# Mutating a nanobody against ribosomal protein bS6

The target was small ribosomal subunit protein bS6 from the Patescibacteria group.

Target sequence: MIYSQSDMKYELITVLPGDTTPAKKKSATAKIEKIVNILEGKIDKVNDWGKKELAYPIKKNNSGVFLIFDLELSAKAAKELLSKLRIEEELIRHLLIKQR

Starting nanobody, numbered sequentially along the chain: QVQLVESGGGLVQAGDSLTLSCAASGRTFFLRKMGWFRQHPGKEREFVASITTVDDITYYADSVKGRFTISRDDVKNMVYLQMNSLKPEDTAVYYCAAGYSSSRPNLPSWYSYWGQGTQVTVSS

All structures and binding effects here were computed, so none should be taken as an experimental result.

## Step 1: Positions 107 and 109

Mutating Leu107 to Trp and Ser109 to Glu in the nanobody's CDR3 was predicted to be damaging. Leu107 had no consistent target contact, while Ser109 made a backbone hydrogen bond with the target's Lys42. Glutamate near lysine might look attractive, but the variant could not be placed reliably. The starting design remained the reference, the best design so far.

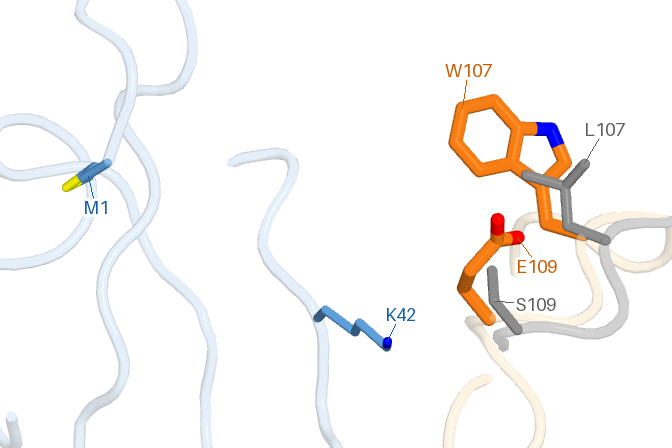
Leu107 to Trp and Ser109 to Glu near Met1 and Lys42, with old side chains gray, new ones orange and target residues blue. The close-ups each come from a single predicted structure, whose polar contacts are dashed; a bond that most other predictions lack is treated as absent in the text.

## Step 2: Positions 27 and 103

With Arg27 to Asn in CDR1 and Ser103 to Ala in CDR3, predicted binding improved. Arg27 had hydrogen-bonded to the backbone of the target's Asp48, whereas Asn27 found no lasting partner. Ser103 had hydrogen-bonded to the target's Asn37, which alanine only grazed. These losses did not explain the gain, though they suggested neither bond was essential. Both mutations entered the reference.

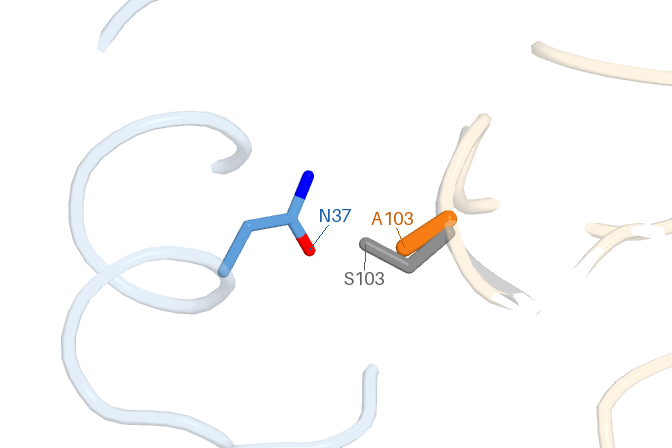
Ser103 to Ala beside the target's Asn37.

## Step 3: Positions 30 and 100

Phe30 to Trp and Tyr100 to Trp were predicted to destabilize the complex severely. In CDR1, Phe30 had rested against the target's Thr29, Val46, Asp48 and Leu67. In CDR3, Tyr100 had lain along the target strand from Ile43 to Val46. The variant had no trustworthy binding mode, perhaps because one or both sites lacked room for an indole, and was dropped.

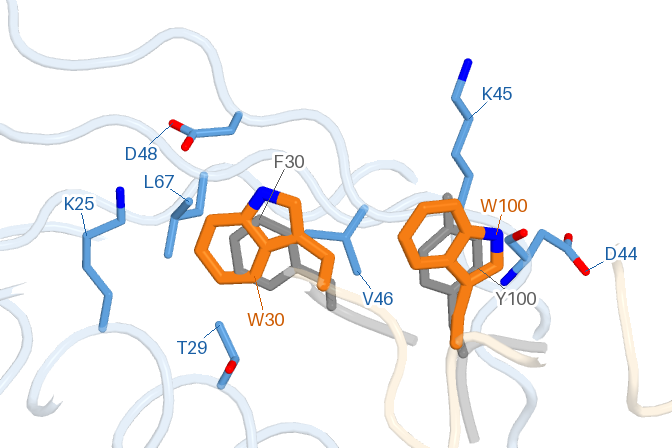
Phe30 to Trp and Tyr100 to Trp, with the target's Thr29, Lys45, Val46 and Leu67.

## Step 4: Positions 100 and 101

Tyr100 to Phe with Ser101 to Gly reduced predicted binding. Phenylalanine kept tyrosine's contacts with the target strand, and the nanobody's Trp110 gained contact with the target's Gly41. Glycine, however, gave up serine's hydrogen bond to the target's Asn37 and only brushed Ile43. That loss, or extra loop flexibility, was a plausible cause. Neither mutation was kept.

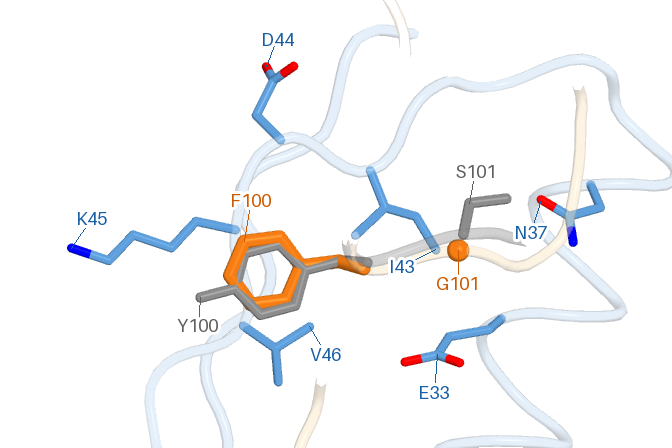
Tyr100 to Phe and Ser101 to Gly, with the target's Asn37 and Ile43 through Val46.

## Step 5: Positions 30 and 101

Phe30 to Met plus Ser101 to Pro was predicted to be highly damaging. Methionine put a flexible chain where the ring had met the target's Val46 and Leu67. Proline removed the hydroxyl available to the target's Asn37 and restricted the backbone. Either could have mattered, and no dependable complex emerged. The reference stood.

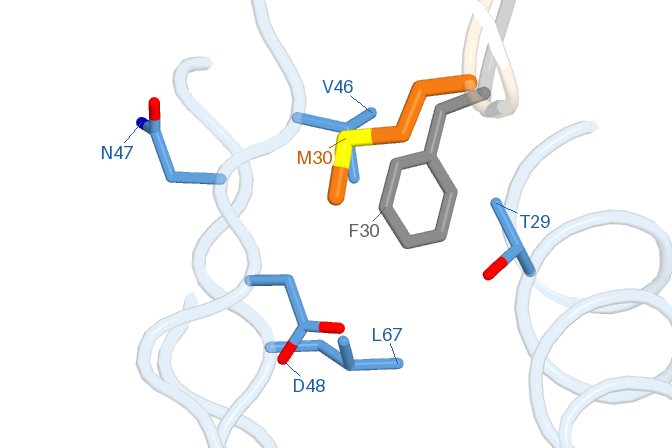
Phe30 to Met near the target's Thr29, Val46 and Leu67, with the variant laid onto the earlier design's pose.

## Step 6: Positions 29 and 32

The CDR1 mutations Phe29 to Glu and Arg32 to Gln were predicted to destabilize the complex. Phe29 had leaned on the target's Pro22 and Lys26. Glutamate instead formed a salt bridge with the target's Lys25, but also approached the like-charged Asp48. Gln32 still contacted the target's Glu33, without arginine's salt bridge. The new ion pair apparently could not offset the other changes, and both mutations were discarded.

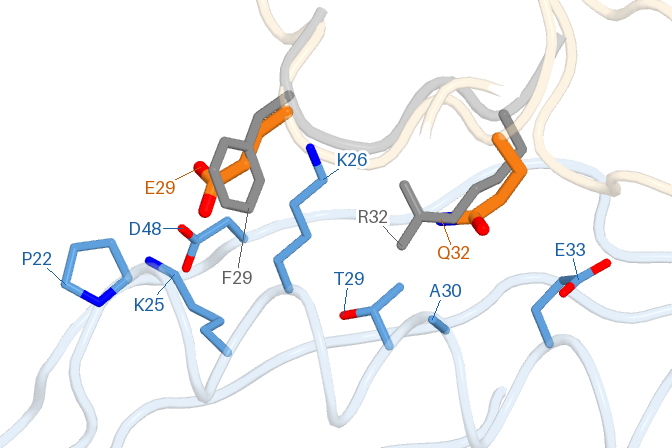
Phe29 to Glu and Arg32 to Gln, with the target's Pro22, Lys25, Lys26, Glu33 and Asp48.

## Step 7: Positions 100 and 112

Tyr100 to Phe with Ser112 to Thr was predicted to be tolerated, leaving binding about unchanged. The ring still covered the target's Ile43 through Val46, and threonine preserved serine's hydrogen bond to the backbone of the target's Asp44. Tyrosine's hydroxyl thus seemed dispensable, which cast suspicion on Gly101 in step 4. The reference was retained.

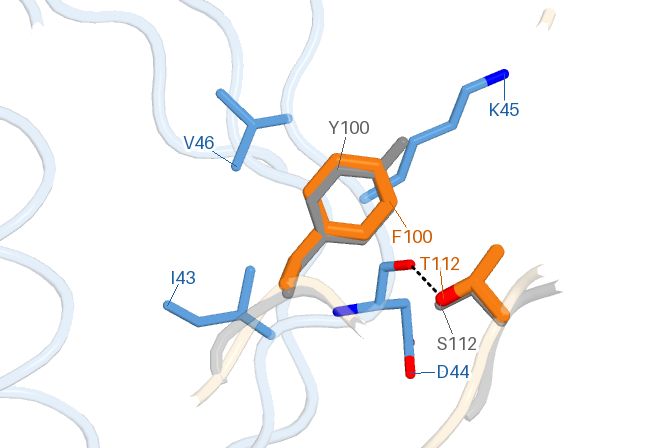
Tyr100 to Phe and Ser112 to Thr along the target's Ile43 through Val46.

## Step 8: Positions 29 and 109

Predicted binding fell sharply with Phe29 to His and Ser109 to Tyr. Histidine put a more polar ring where phenylalanine had met the target's Pro22 and Lys26. Tyrosine added bulk where serine's backbone had bonded to the target's Lys42. The variant's position was too uncertain to assign blame, and it was set aside.

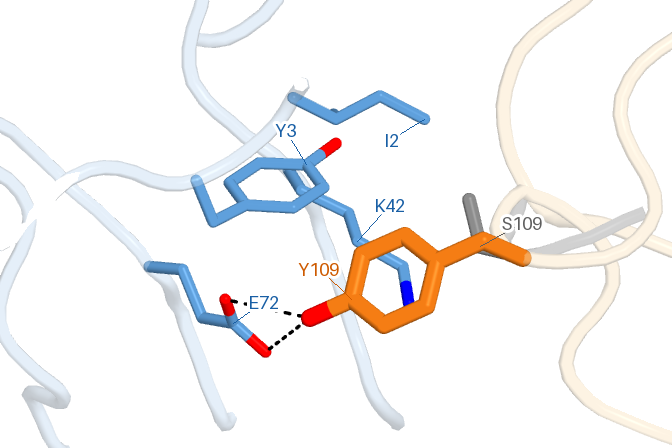
Ser109 to Tyr near the target's Ile2, Tyr3, Lys42 and Glu72.

## Step 9: Positions 29 and 32

Phe29 to Leu and Arg32 to Ile were predicted to be advantageous. Leucine kept the contacts with the target's Pro22 and Lys26, added Lys25, and made a backbone hydrogen bond with Lys26. Isoleucine stayed against the target's Glu33, although the salt bridge disappeared. Lysine and glutamate have hydrocarbon stems beneath their charged tips, which may have suited these aliphatic side chains. The pair was carried forward, with the credit unresolved between them.

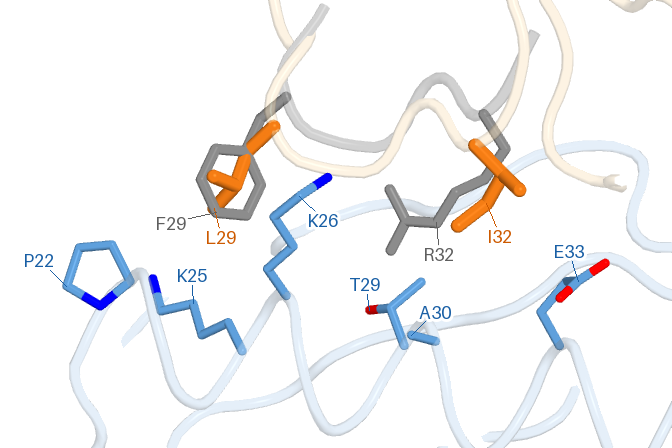
Phe29 to Leu and Arg32 to Ile, with the target's Pro22, Lys25, Lys26 and Glu33.

## Step 10: Position 113

Tyr113 to Pro in CDR3 reduced predicted binding. Tyrosine had only skimmed the target's Lys45, and proline made no regular contact. Elsewhere, the nanobody's Ser112 lost its bond to the target's Asp44 backbone, and Leu29 lost its bond to the target's Lys26. Removing the ring or constraining the backbone may have shifted the loop. Tyr113 stayed.

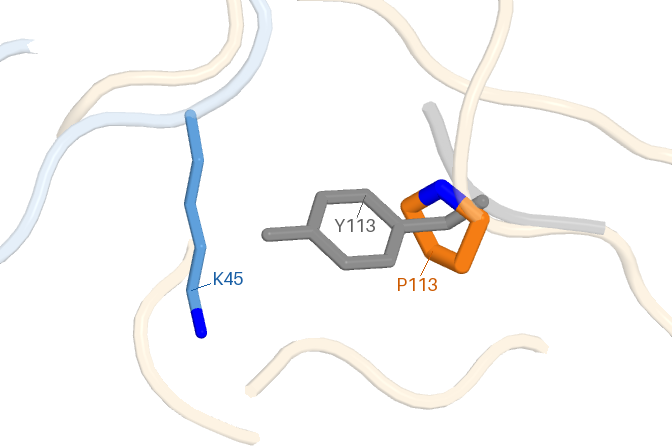
Tyr113 to Pro near the target's Lys45.

## Step 11: Position 101

Ser101 to Tyr was predicted to destabilize the complex greatly. In the current reference, serine made only light contact with the target's Glu33 and Asn37, while the tyrosine variant could not be positioned with confidence. A lightly touching residue can still occupy a tight space, and the ring probably did not fit. Serine was kept.

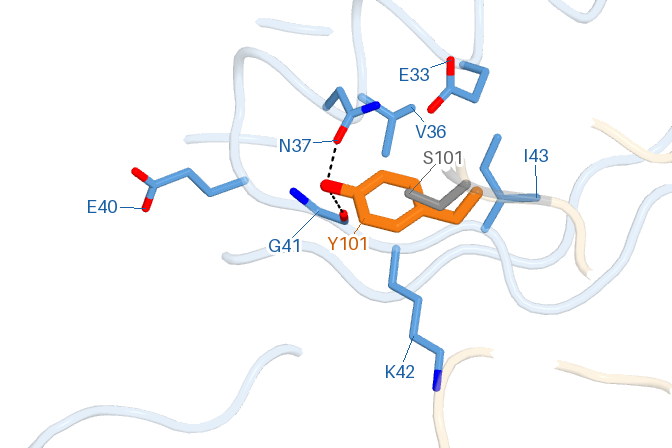
Ser101 to Tyr among the target's Glu33, Val36, Asn37 and Ile43.

## Step 12: Position 29

Leu29 to Arg was predicted to be severely damaging. Leucine had nestled against the target's Pro22, Lys25 and Lys26, whereas arginine yielded no reliable arrangement. Placing a positive charge beside those lysines, at the expense of a nonpolar side chain, was a likely problem. The reference did not change.

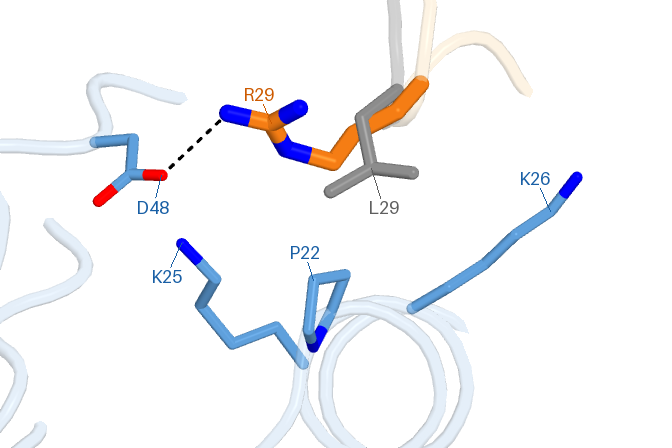
Leu29 to Arg near the target's Pro22, Lys25, Lys26 and Asp48.

## Step 13: Position 113

With Tyr113 to Arg, predicted binding was reduced. The faint contact with the target's Lys45 vanished, and nothing replaced it. So small a change explained little, but together with the proline result it hinted that tyrosine helped support CDR3. The mutation was not adopted.

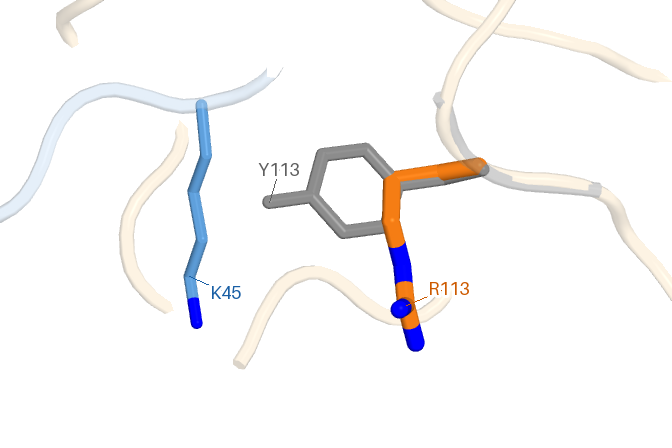
Tyr113 to Arg near the target's Lys45.

## Step 14: Position 101

Ser101 to Phe caused a large drop in predicted binding. Serine's light contacts with the target's Glu33 and Asn37 gave way to an unresolved binding mode. Since phenylalanine fared like tyrosine, bulk seemed a likelier obstacle than tyrosine's hydroxyl. Serine again remained.

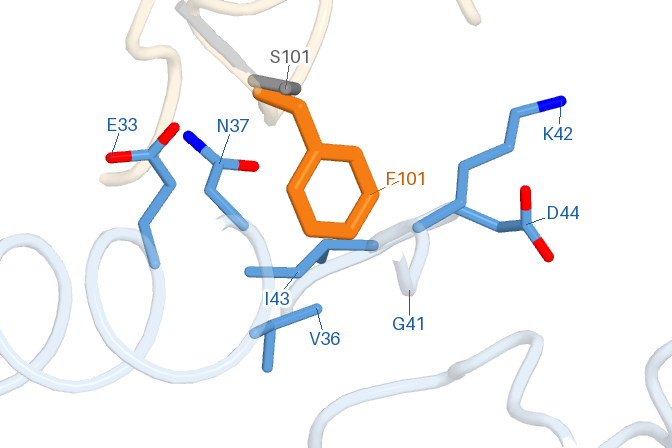
Ser101 to Phe near the target's Glu33, Asn37 and Ile43, with the variant laid onto the earlier design's pose.

## Step 15: Position 29

Leu29 to Ser was predicted to destabilize the complex strongly. Serine only grazed the target's Lys26, losing leucine's backbone hydrogen bond and its contacts with Pro22 and Lys25. Avoiding positive charge was therefore not enough, and the site appeared to need nonpolar bulk. Leucine stayed in the reference.

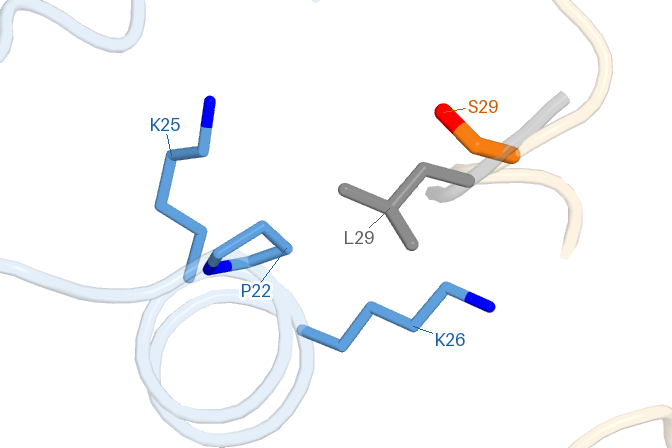
Leu29 to Ser beside the target's Pro22, Lys25 and Lys26.

## Step 16: Positions 31 and 101

Leu31 to Glu in CDR1, with Ser101 to Arg, was predicted to be very damaging. Leu31 had brushed the target's Lys26, and Ser101 the target's Glu33 and Asn37. Both replacements offered complementary charges, yet no credible complex resulted. Crowding at 101 would match the aromatic variants, although Glu31 could also have contributed. Both were rejected.

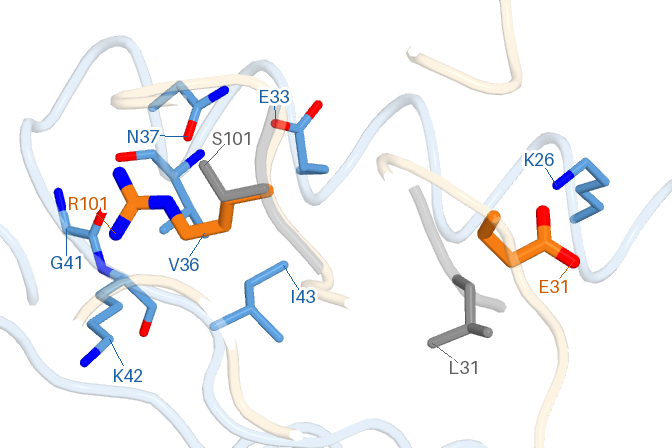
Leu31 to Glu and Ser101 to Arg near the target's Lys26, Glu33 and Asn37, with the variant laid onto the earlier design's pose.

## Step 17: Positions 27 and 30

Asn27 to Met and Phe30 to Arg greatly reduced predicted binding. Asn27 had been in slight contact with the target's Val46 and Asp48, while Phe30 lay against those residues plus Lys25, Thr29 and Leu67. The variant's placement was unreliable. A charge on this partly hydrophobic patch may have been costly, but arginine was not tested alone. The reference held.

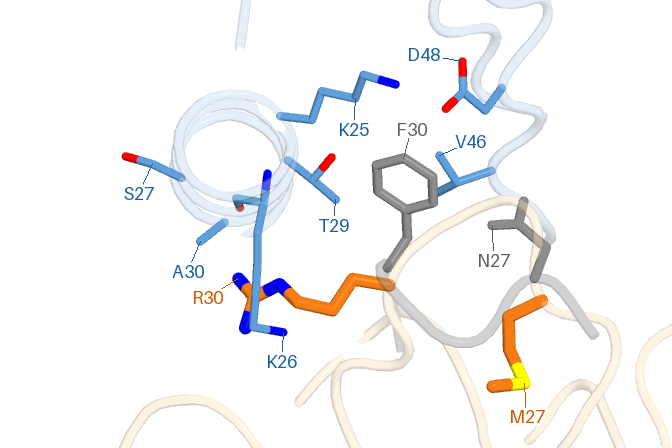
Asn27 to Met and Phe30 to Arg near the target's Lys25, Thr29, Val46 and Asp48, with the variant laid onto the earlier design's pose.

## Step 18: Positions 102 and 113

Ser102 to Asn with Tyr113 to Ile was predicted to destabilize the complex severely. Ser102 had hydrogen-bonded to the target's Glu33 through both backbone and side chain, and also to Asn37. The longer asparagine may have disrupted that geometry, while isoleucine removed the ring near the target's Lys45. No convincing structure was available to separate these effects, and neither mutation was kept.

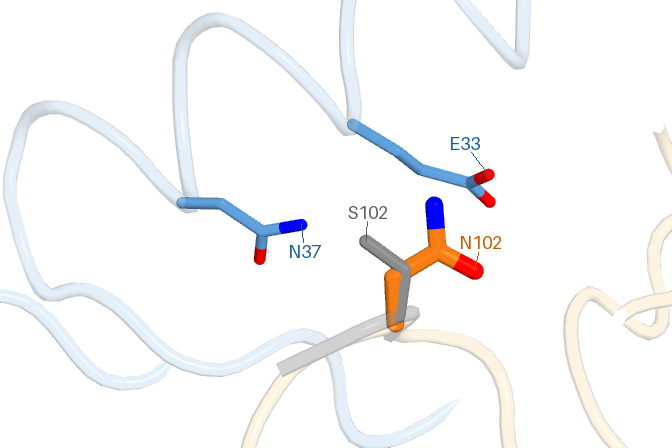
Ser102 to Asn beside the target's Glu33 and Asn37.

## Step 19: Position 30

Phe30 to Leu was predicted to stabilize the complex. Leucine retained contact with the target's Lys25, Thr29 and Val46, but no longer reached Asp48 or Leu67. The nanobody's Leu29 lost its backbone bond to the target's Lys26, Tyr100 lost contact with the target's Asp44, and framework Arg72 approached the like-charged Lys26. None of this explained the gain, though a compact, branched side chain may simply have fitted better. This variant became the reference.

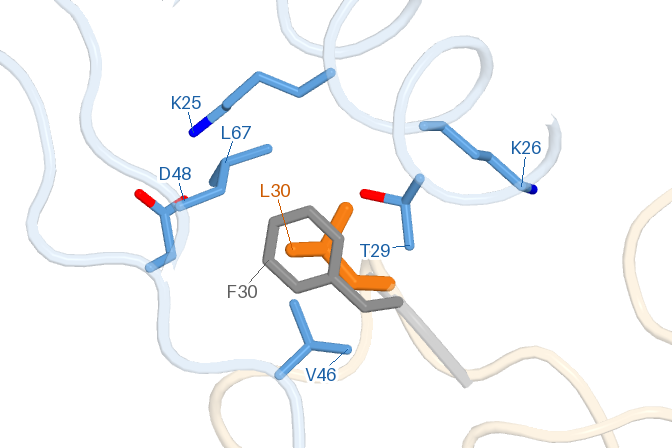
Phe30 to Leu, with the target's Lys25, Thr29, Val46, Asp48 and Leu67.

## What this target wants from a binder

The best design came from step 19 and carried Arg27 to Asn, Phe29 to Leu, Phe30 to Leu, Arg32 to Ile and Ser103 to Ala. Its interface was modelled with confidence, and its predicted binding was far better than the start's.

Final nanobody: QVQLVESGGGLVQAGDSLTLSCAASGNTLLLIKMGWFRQHPGKEREFVASITTVDDITYYADSVKGRFTISRDDVKNMVYLQMNSLKPEDTAVYYCAAGYSSARPNLPSWYSYWGQGTQVTVSS

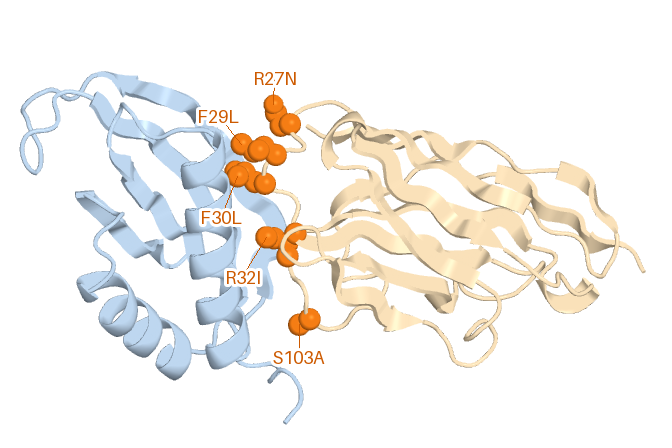
The final complex, with the target pale blue, the nanobody pale orange and side chains that differ from the start as orange spheres.

In CDR1, the predictions favored medium-sized aliphatic side chains: Leu29 against the target's Pro22, Lys25 and Lys26, Leu30 against its Lys25, Thr29 and Val46, and Ile32 against its Glu33. Only Leu30's advantage over the starting residue was isolated. Nearby, framework Asp74 formed a salt bridge with the target's Lys26.

In CDR3, they favored Tyr100 along the target's Ile43, Lys45 and Val46, with Phe apparently acceptable. Small hydroxyl-bearing residues suited the adjacent helix, where Ser101 and Ser102 bonded to the target's Asn37 and Ser102 also to Glu33. The nanobody's Ser109 and Trp110 engaged the target's Lys42, and Ser or Thr at 112 bonded to the target's Asp44 backbone.

The clearest things to avoid, according to the predictions, were aromatic rings at nanobody position 101, Arg or Ser at 29, and Pro or Arg in place of Tyr113. Larger residues at 100, 102 and 109 also fared poorly, though only in paired mutations. Overall, the predictions favored close nonpolar fit and small hydrogen-bonding side chains over added bulk or charge.